A lone tryptophan stood out in the binding site of the HEPN domain-containing protein from an unclassified Caballeronia. It belonged to a largely nonpolar patch, and several arginines made another part of the site positively charged. The binder was an 89-residue miniprotein. All structures and binding effects described here were predicted by computer, and none was measured at the bench.

Target sequence: MSSTAQEWVECAAALMRHATTEPQYRTVCSRAYYGAFHAANEFHRRLPAPGTVGRASGRHDQLIQQLCNPMIRPNDAKHALSKAIGLDLITLRNARVRADYHPSENVNHDVAEQSTQLAAKVIRKTT

Starting binder: DDDDDDDDERKERAEELWEEHKEEVLDLEEEELYQELYDKLGLPRNPKMTAKLYKILFIKYPDEFVEIQEKIQEKVEEIKEEFIEKVLA

Computed backbone of the complex, before any changes:
Amino acid sequence: MSSTAQEWVECAAALMRHATTEPQYRTVCSRAYYGAFHAANEFHRRLPAPGTVGRASGRHDQLIQQLCNPMIRPNDAKHALSKAIGLDLITLRNARVRADYHPSENVNHDVAEQSTQLAAKVIRKTT
Amino acid sequence: DDDDDDDDERKERAEELWEEHKEEVLDLEEEELYQELYDKLGLPRNPKMTAKLYKILFIKYPDEFVEIQEKIQEKVEEIKEEFIEKVLA
């Protein structure tokens, strides 16, 4: 049985409380995005219709594109919420990509903390 | 002329596929490294990492856990080349 998105975001917050080194801050960013991504995916799957993918391919690009381009009524509360979640995922993914794939770029305490806080906001938006 | 252009287009397409799928590919490689860590620590085989286990490993075995993350970072180019080779095959 796999862990829930909320459990992964709570895991990232717990890691943040123990983190003291740059490799540990990078790990926090990675887990914050992982949890937020899955929460956002679950939110998107509950929408009455999927958002448009445009030219996006790959799971991460497609989800973000779909969240930013919802195909539900503009006056539905979930329309603006979907866009807000999509923007949050862009920020979290940028931190994750930097942390996981750009070893020469610094990832400090503040970047990791901001990632855990933003991921927690995504959990609240998706529940 | 035609053969060279086709090869260049195929290589460019393979790199586009890498950029679109690299996160999924690298996640699979990381999962294999976790299995090696479980074996090293004498833990039972787990089909998938849980949030609880991840936190335990991070707190109790920080050096070993960080080593896995660093191995992935060091191998990104090698994994990319293997991916591209498979796409072109």

At the start, binder helix 1 faced target Arg59, Arg93, Arg96 and Tyr101. Helix 2 lay over target Trp8 and Leu15, and helix 3 ran past target Pro23, Thr27 and Asp100. Each variant was compared with its parent, the best design up to that point. All mutations were in the binder.

## Position 26

With leucine 26 changed to tryptophan, the binder was expected to be stronger. The leucine in helix 1 had rested on target Tyr101, whereas the tryptophan covered Asp100 as well. Binder Lys22 also gained contact with target Val97 and Tyr101, including a backbone hydrogen bond to the latter. The broad indole ring probably filled this surface more completely. The variant became the parent.

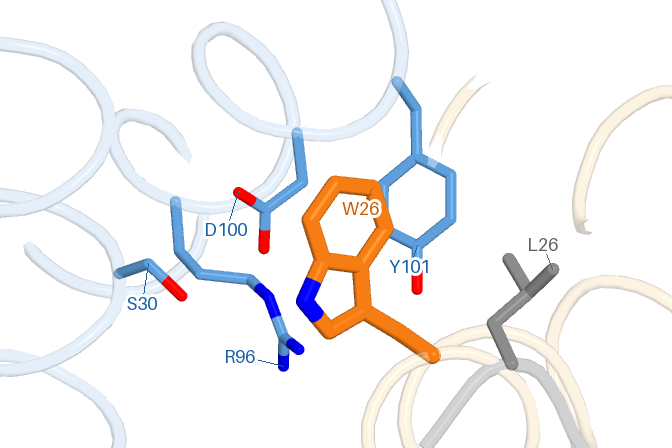
Leucine 26 to tryptophan near target Arg96, Asp100 and Tyr101, with the old side chain gray, the new one orange and target residues blue. Only one of the repeated predictions is pictured each time, with dashes for its possible hydrogen bonds; some don't hold up in repeat predictions, and the text doesn't count them.

## Position 54

Mutating tyrosine 54 to glutamate had a strongly negative predicted effect. From helix 2, the tyrosine had packed against target Trp8, Cys11, Leu15, Thr27 and Arg31. With glutamate, the model could not place the binder reliably. A small charged side chain presumably made a poor substitute for a ring in this mostly nonpolar pocket, even with an arginine nearby.

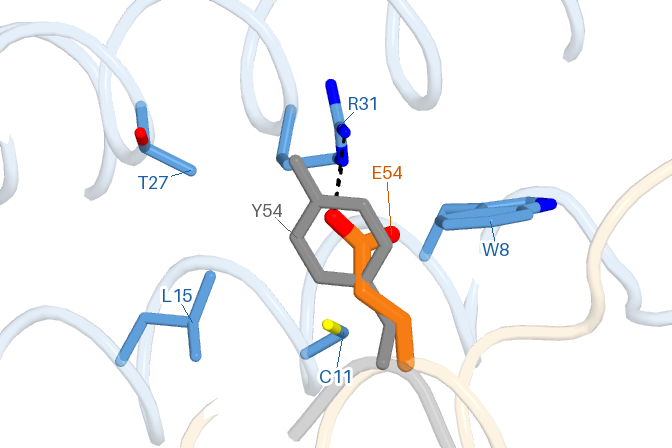
Tyrosine 54 to glutamate among target Trp8, Cys11, Leu15, Thr27 and Arg31.

## Position 69

Glutamine 69 to arginine made the design more likely to bind, by the model. The glutamine in helix 3 had only grazed target Thr27. Arginine lay against target Arg26, hydrogen-bonded to the backbone of Ala99 and formed a salt bridge with Asp100. Its length and positive charge seemed well matched to that acidic partner, and the mutation was carried forward.

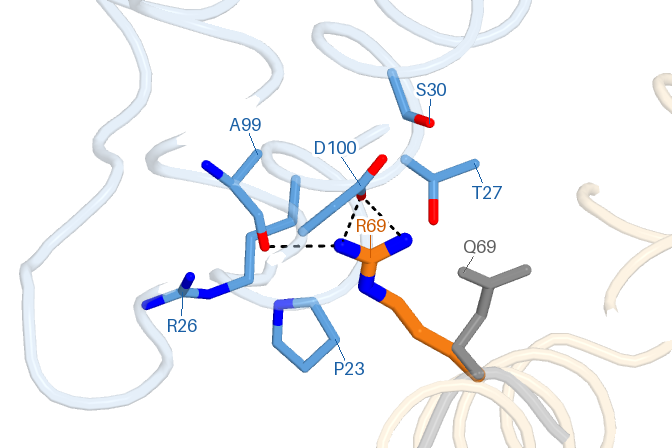
Glutamine 69 to arginine near target Arg26, Thr27, Ala99 and Asp100.

## Leucine at 69

Changing arginine 69 to leucine gave what was expected to be a weaker binder. Leucine packed against target Thr27 but gave up the contacts with Arg26, Ala99 and Asp100, while hydrogen bonds from binder helix 1 rearranged. Nonpolar packing apparently could not make up for the lost polar bonds, so arginine stayed.

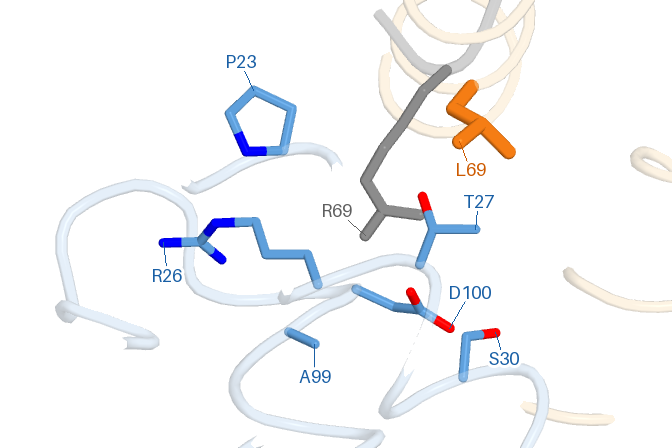
Arginine 69 to leucine beside target Arg26, Thr27, Ala99 and Asp100.

## Positions 24, 27 and 55

One variant combined glutamate 24 to leucine, aspartate 27 to tyrosine and lysine 55 to asparagine, and the predicted effect was negative. Leu24 made no lasting contact, where the glutamate had paired with target Arg59 and hydrogen-bonded to His60. Tyr27 packed against target Tyr34, His60 and Arg96 and hydrogen-bonded to Arg96, but the aspartate's salt bridges to Arg31 and Arg96 were gone. Asn55 kept target Leu15 and lost Ala14. Removing acids from a basic surface was a plausible cause, although no mutation was tested alone.

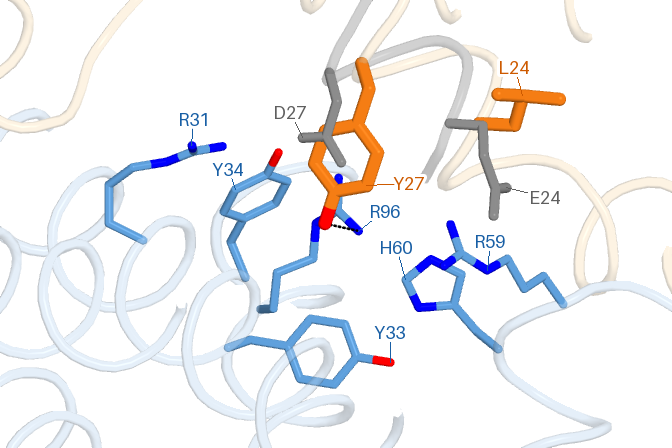
Aspartate 27 to tyrosine and glutamate 24 to leucine near target Arg31, Tyr34, Arg59, His60 and Arg96.

## Positions 20, 58 and 69

Together, glutamate 20 to aspartate, phenylalanine 58 to arginine and arginine 69 to lysine left the design far less likely to bind, by the model. No dependable binding arrangement emerged. In the parent, Glu20 had hydrogen-bonded to target Ser57, Phe58 had packed against Leu15, Ala19, Gln24 and Thr27, and Arg69 had paired with Asp100. The changes at 20 and 69 preserved charge and the one at 58 was more drastic, but this variant could not separate their effects.

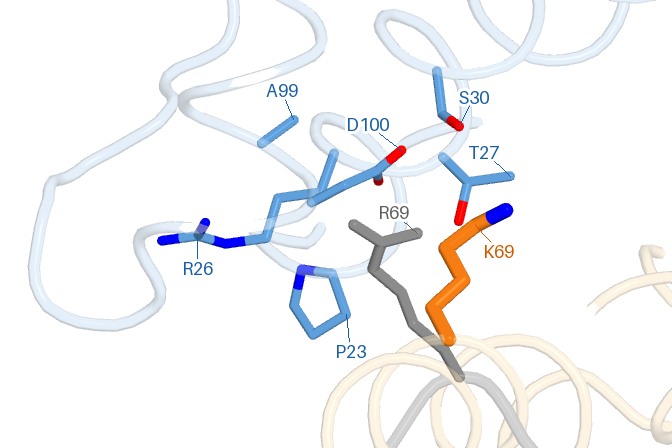
Arginine 69 to lysine, with the variant laid onto the parent's pose, near target Arg26, Ala99 and Asp100.

## Position 45

Replacing arginine 45 with tryptophan left predicted binding essentially unchanged. Neither side chain made steady contact with the target from this loop position. Elsewhere, binder Thr50 gained contacts with target Ser3 and Trp8 and binder Arg69 with Pro23, while binder Tyr54 lost some packing. The added ring seemed to have nothing to rest on, and the parent was retained.

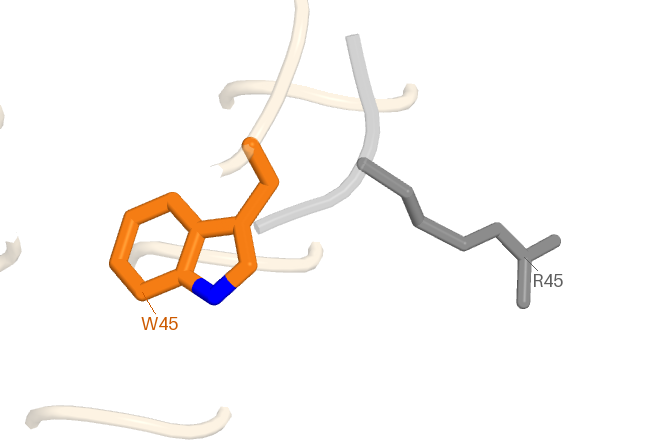
Arginine 45 to tryptophan, with the parent laid onto the new pose and no target residue close enough to be drawn.

## Position 58

Phenylalanine 58 to arginine, on its own, was expected to give a much weaker binder. The ring in helix 2 had sat against target Leu15, Ala19, Gln24 and Thr27, and without it the model found no convincing complex. The likely cost was putting a charge on a surface suited to nonpolar packing. This mutation could have been enough to explain the earlier triple variant that contained it.

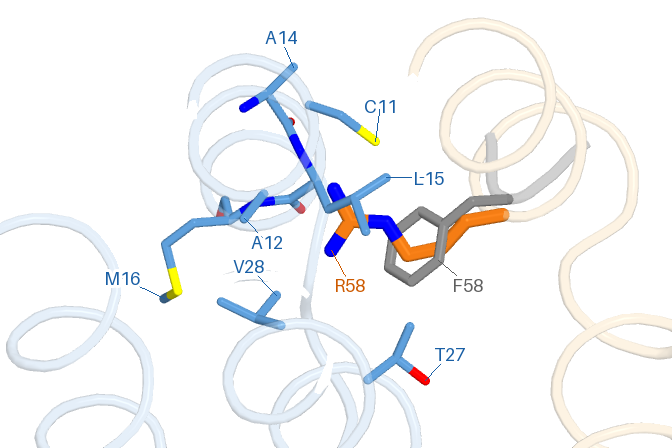
Phenylalanine 58 to arginine, with the variant laid onto the parent's pose, near target Cys11, Ala14, Leu15 and Thr27.

## Positions 30, 65 and 73

For glutamate 30 to glutamine, phenylalanine 65 to leucine and glutamine 73 to arginine, the combined predicted effect was positive. Gln30 exchanged a salt bridge with target Arg31 for a hydrogen bond. Leu65 lost the phenylalanine's faint contact with target Thr27, and Arg73 settled against Pro103, which the glutamine had only brushed. Binder His21 and Met49 also gained packing on target Gly58 and Trp8, respectively, while binder Asp27 lost its salt bridge to Arg31. The added packing may have helped, but no single mutation could be credited. All three passed into the new parent.

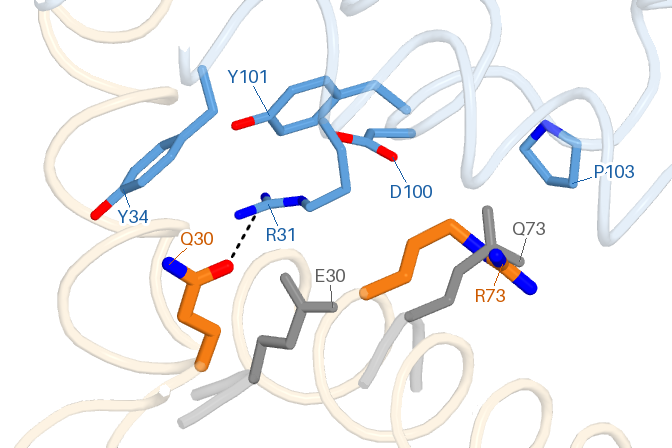
Glutamine 73 to arginine and glutamate 30 to glutamine near target Arg31, Tyr34, Asp100 and Pro103.

## Position 20

By the model, glutamate 20 to lysine made binding less likely. The glutamate in helix 1 had hydrogen-bonded to target Ser57, despite lying near the like charge of Asp61. Lysine only skimmed target Arg55, Ser57, Gly58 and Asp61, and binder Gln30 and Met49 lost their contacts. Reversing the charge produced no salt bridge, which suggested that the hydrogen bond was worth more than relief from repulsion.

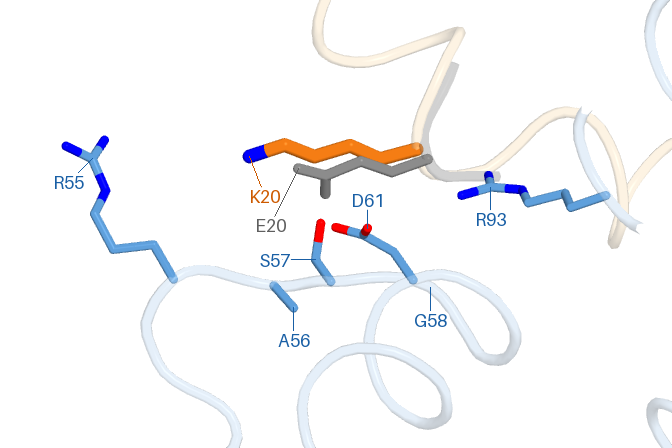
Glutamate 20 to lysine near target Arg55, Ser57, Gly58 and Asp61.

## Position 62

Proline 62 to leucine had a large negative predicted effect. Leucine packed against target Gln24, which the proline had scarcely reached. Target Cys11 exchanged binder Tyr54 for Ala51 and Lys55, and binder Arg69 lost its packing on target Thr27. These small shifts did not explain so large a drop. The rigid proline at the start of helix 3 may have helped hold the binder's shape.

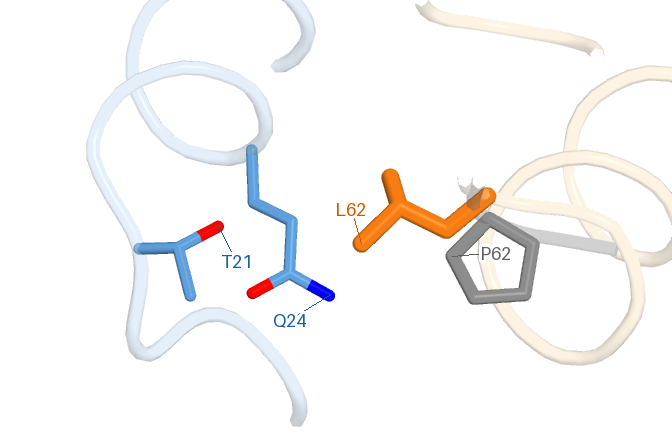
Proline 62 to leucine beside target Thr21 and Gln24.

## Positions 22, 45 and 61

A much weaker binder was expected from lysine 22 to alanine, arginine 45 to tryptophan and tyrosine 61 to phenylalanine. Ala22 kept the packing and backbone hydrogen bond with target Tyr101 but no longer reached Val97. Loop positions 45 and 61 had no steady target contact before or after. Binder Glu24 and Asp27 gained salt bridges, while His21 and Gln30 lost contacts. The mutation at 45 had been neutral in an earlier parent, which pointed tentatively to 22 or 61.

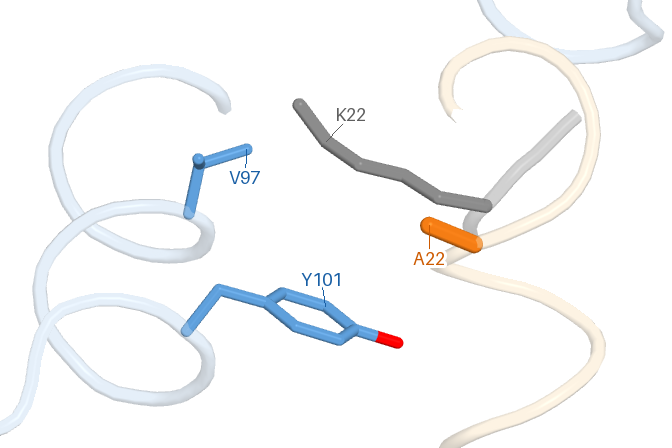
Lysine 22 to alanine beside target Val97 and Tyr101.

## Position 23

Shortening glutamate 23 to aspartate made the design far less likely to bind, by the model. Aspartate kept the packing on target His60 and Arg96 and the salt bridge to Arg93, and even added one to Arg96. However, the backbone hydrogen bond to target Tyr101 disappeared, as did binder Met49's contact with Trp8. The shorter acid may have pulled helix 1 out of its best position, though the contacts accounted only partly for the size of the drop.

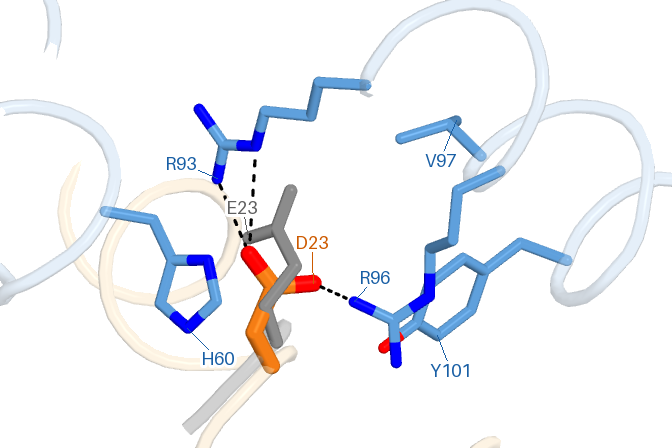
Glutamate 23 to aspartate among target His60, Arg93, Arg96 and Tyr101.

## Positions 22, 30 and 55

The predicted effect of lysine 22 to arginine, glutamine 30 to isoleucine and lysine 55 to alanine was strongly negative. Arg22 held on to target Tyr101 but lost Val97. Ile30 could not hydrogen-bond to target Arg31, and Ala55 had only faint contact with Cys11 and Leu15, where the lysine had packed on Ala14 and Leu15. Binder His21, Met49 and Phe58 also lost packing, although Asp27 regained its bridge to target Arg31. Several small losses may have added up.

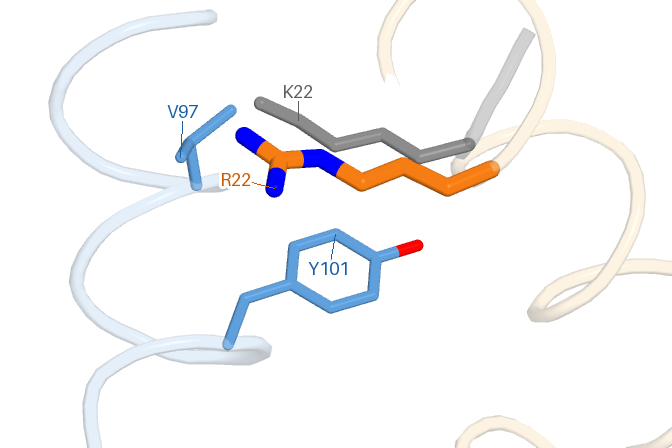
Lysine 22 to arginine beside target Val97 and Tyr101.

## Positions 22, 48 and 73

Lysine 22 to threonine, lysine 48 to asparagine and arginine 73 to glutamate were together expected to make a far weaker binder. Thr22 likewise kept target Tyr101 and lost Val97. Loop position 48 was marginal with either side chain. Glu73 gave up the packing on target Pro103 and may have been repelled by nearby Asp100. Binder His21, Gln30 and Met49 lost contacts too, and the decline could not be assigned to one mutation.

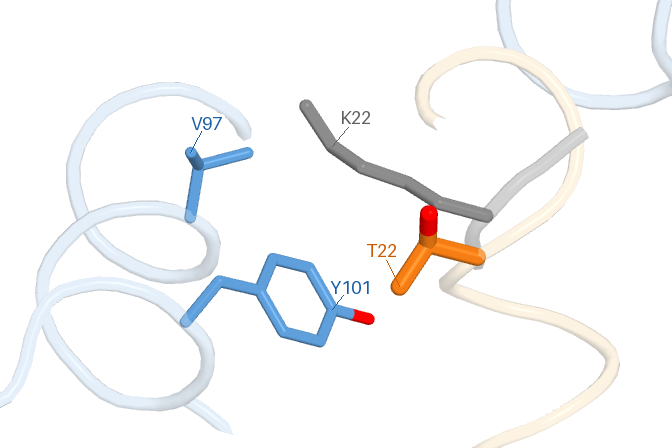
Lysine 22 to threonine beside target Val97 and Tyr101.

## Aspartate at 69

With arginine 69 mutated to aspartate, binding became much less likely, by the model. In this parent, the arginine had packed on and hydrogen-bonded to target Thr27 while pairing with Asp100. Aspartate kept only the hydrogen bond, and binder Arg73 and His21 lost their packing. An acid probably suited the approach to Asp100 especially badly.

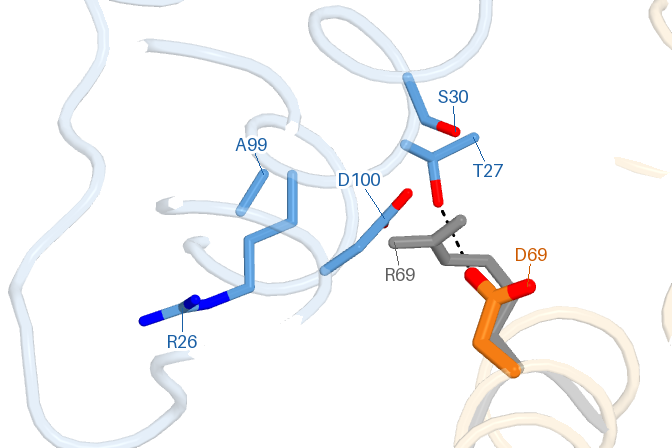
Arginine 69 to aspartate near target Arg26, Thr27, Ala99 and Asp100.

## Histidine at 69

Arginine 69 to histidine had a negative predicted effect. Histidine packed against target Thr27 and Arg31, without the hydrogen bond to Thr27 or the salt bridge to Asp100. The binder shifted on the target, and its His21, Glu23 and Glu24 lost some packing. Like leucine and aspartate, histidine seemed to lack the reach and positive charge needed to engage Asp100.

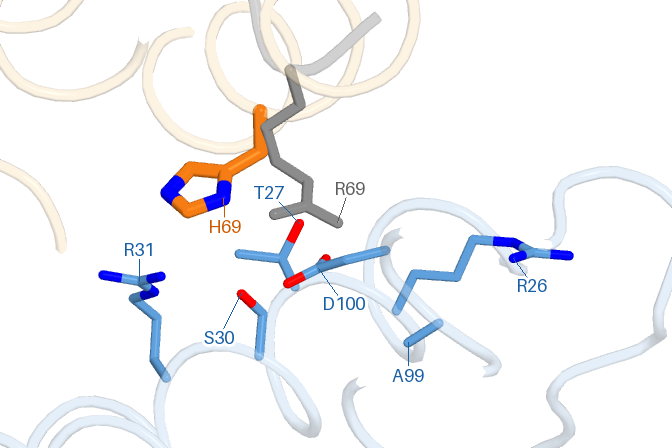
Arginine 69 to histidine near target Thr27, Arg31 and Asp100.

## Position 22

Exchanging lysine 22 for methionine was expected to yield a weaker binder. Methionine preserved the packing on target Val97 and Tyr101 and the backbone hydrogen bond. The only contact lost was binder Gln30's hydrogen bond to target Arg31. The local contacts therefore did not explain the result, but they showed that reaching Val97 was not enough to match lysine.

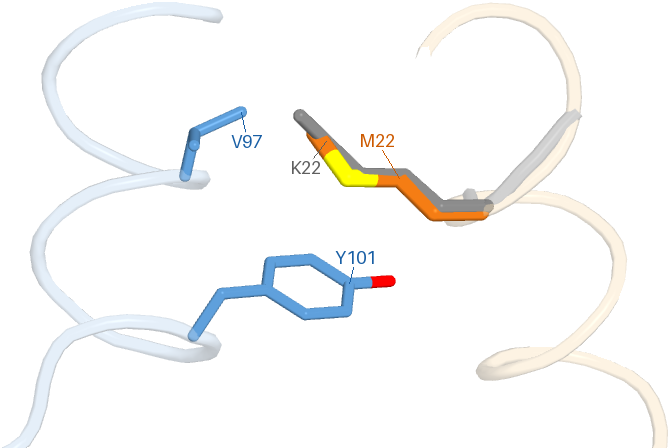
Lysine 22 to methionine beside target Val97 and Tyr101.

## Overall result and the target's preferences

The best design carried leucine 26 to tryptophan, glutamate 30 to glutamine, phenylalanine 65 to leucine, glutamine 69 to arginine and glutamine 73 to arginine. It was expected to be a much stronger binder than the starting design, and its interface was modelled with confidence.

Final binder: DDDDDDDDERKERAEELWEEHKEEVWDLEQEELYQELYDKLGLPRNPKMTAKLYKILFIKYPDELVEIREKIREKVEEIKEEFIEKVLA

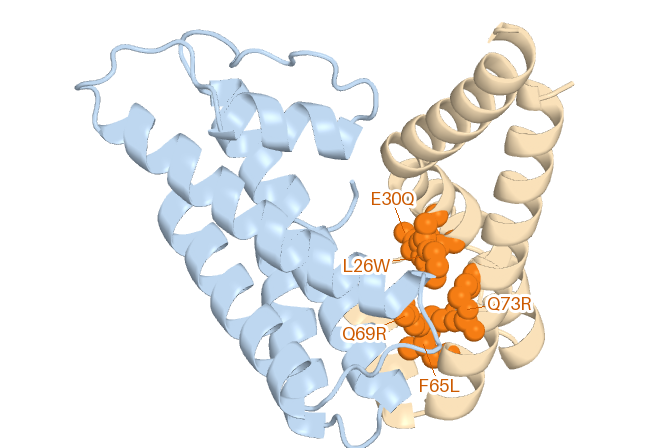
The whole final complex, with the target pale blue, the binder pale orange and the side chains that differ from the start as orange spheres.

The predictions favored aromatic rings at binder positions 54 and 58, over the target surface around Trp8, Leu15 and Thr27, and tryptophan at 26 against Asp100 and Tyr101. They favored arginine at 69 to pair with target Asp100. In helix 1 they preferred glutamate at 20 for target Ser57, lysine at 22 against Val97 and Tyr101, and a full-length glutamate at 23 for Arg93. Acids at 24 and 27, facing the target's arginines, and the trio of Gln30, Leu65 and Arg73 were supported only as groups.

The changes to avoid, by the model, were charges in place of the rings at 54 and 58, shorter neutral or acidic side chains at 69, a shorter acid at 23, lysine at 20 and leucine in place of Pro62. Extra bulk at loop position 45, away from the target, brought no predicted gain.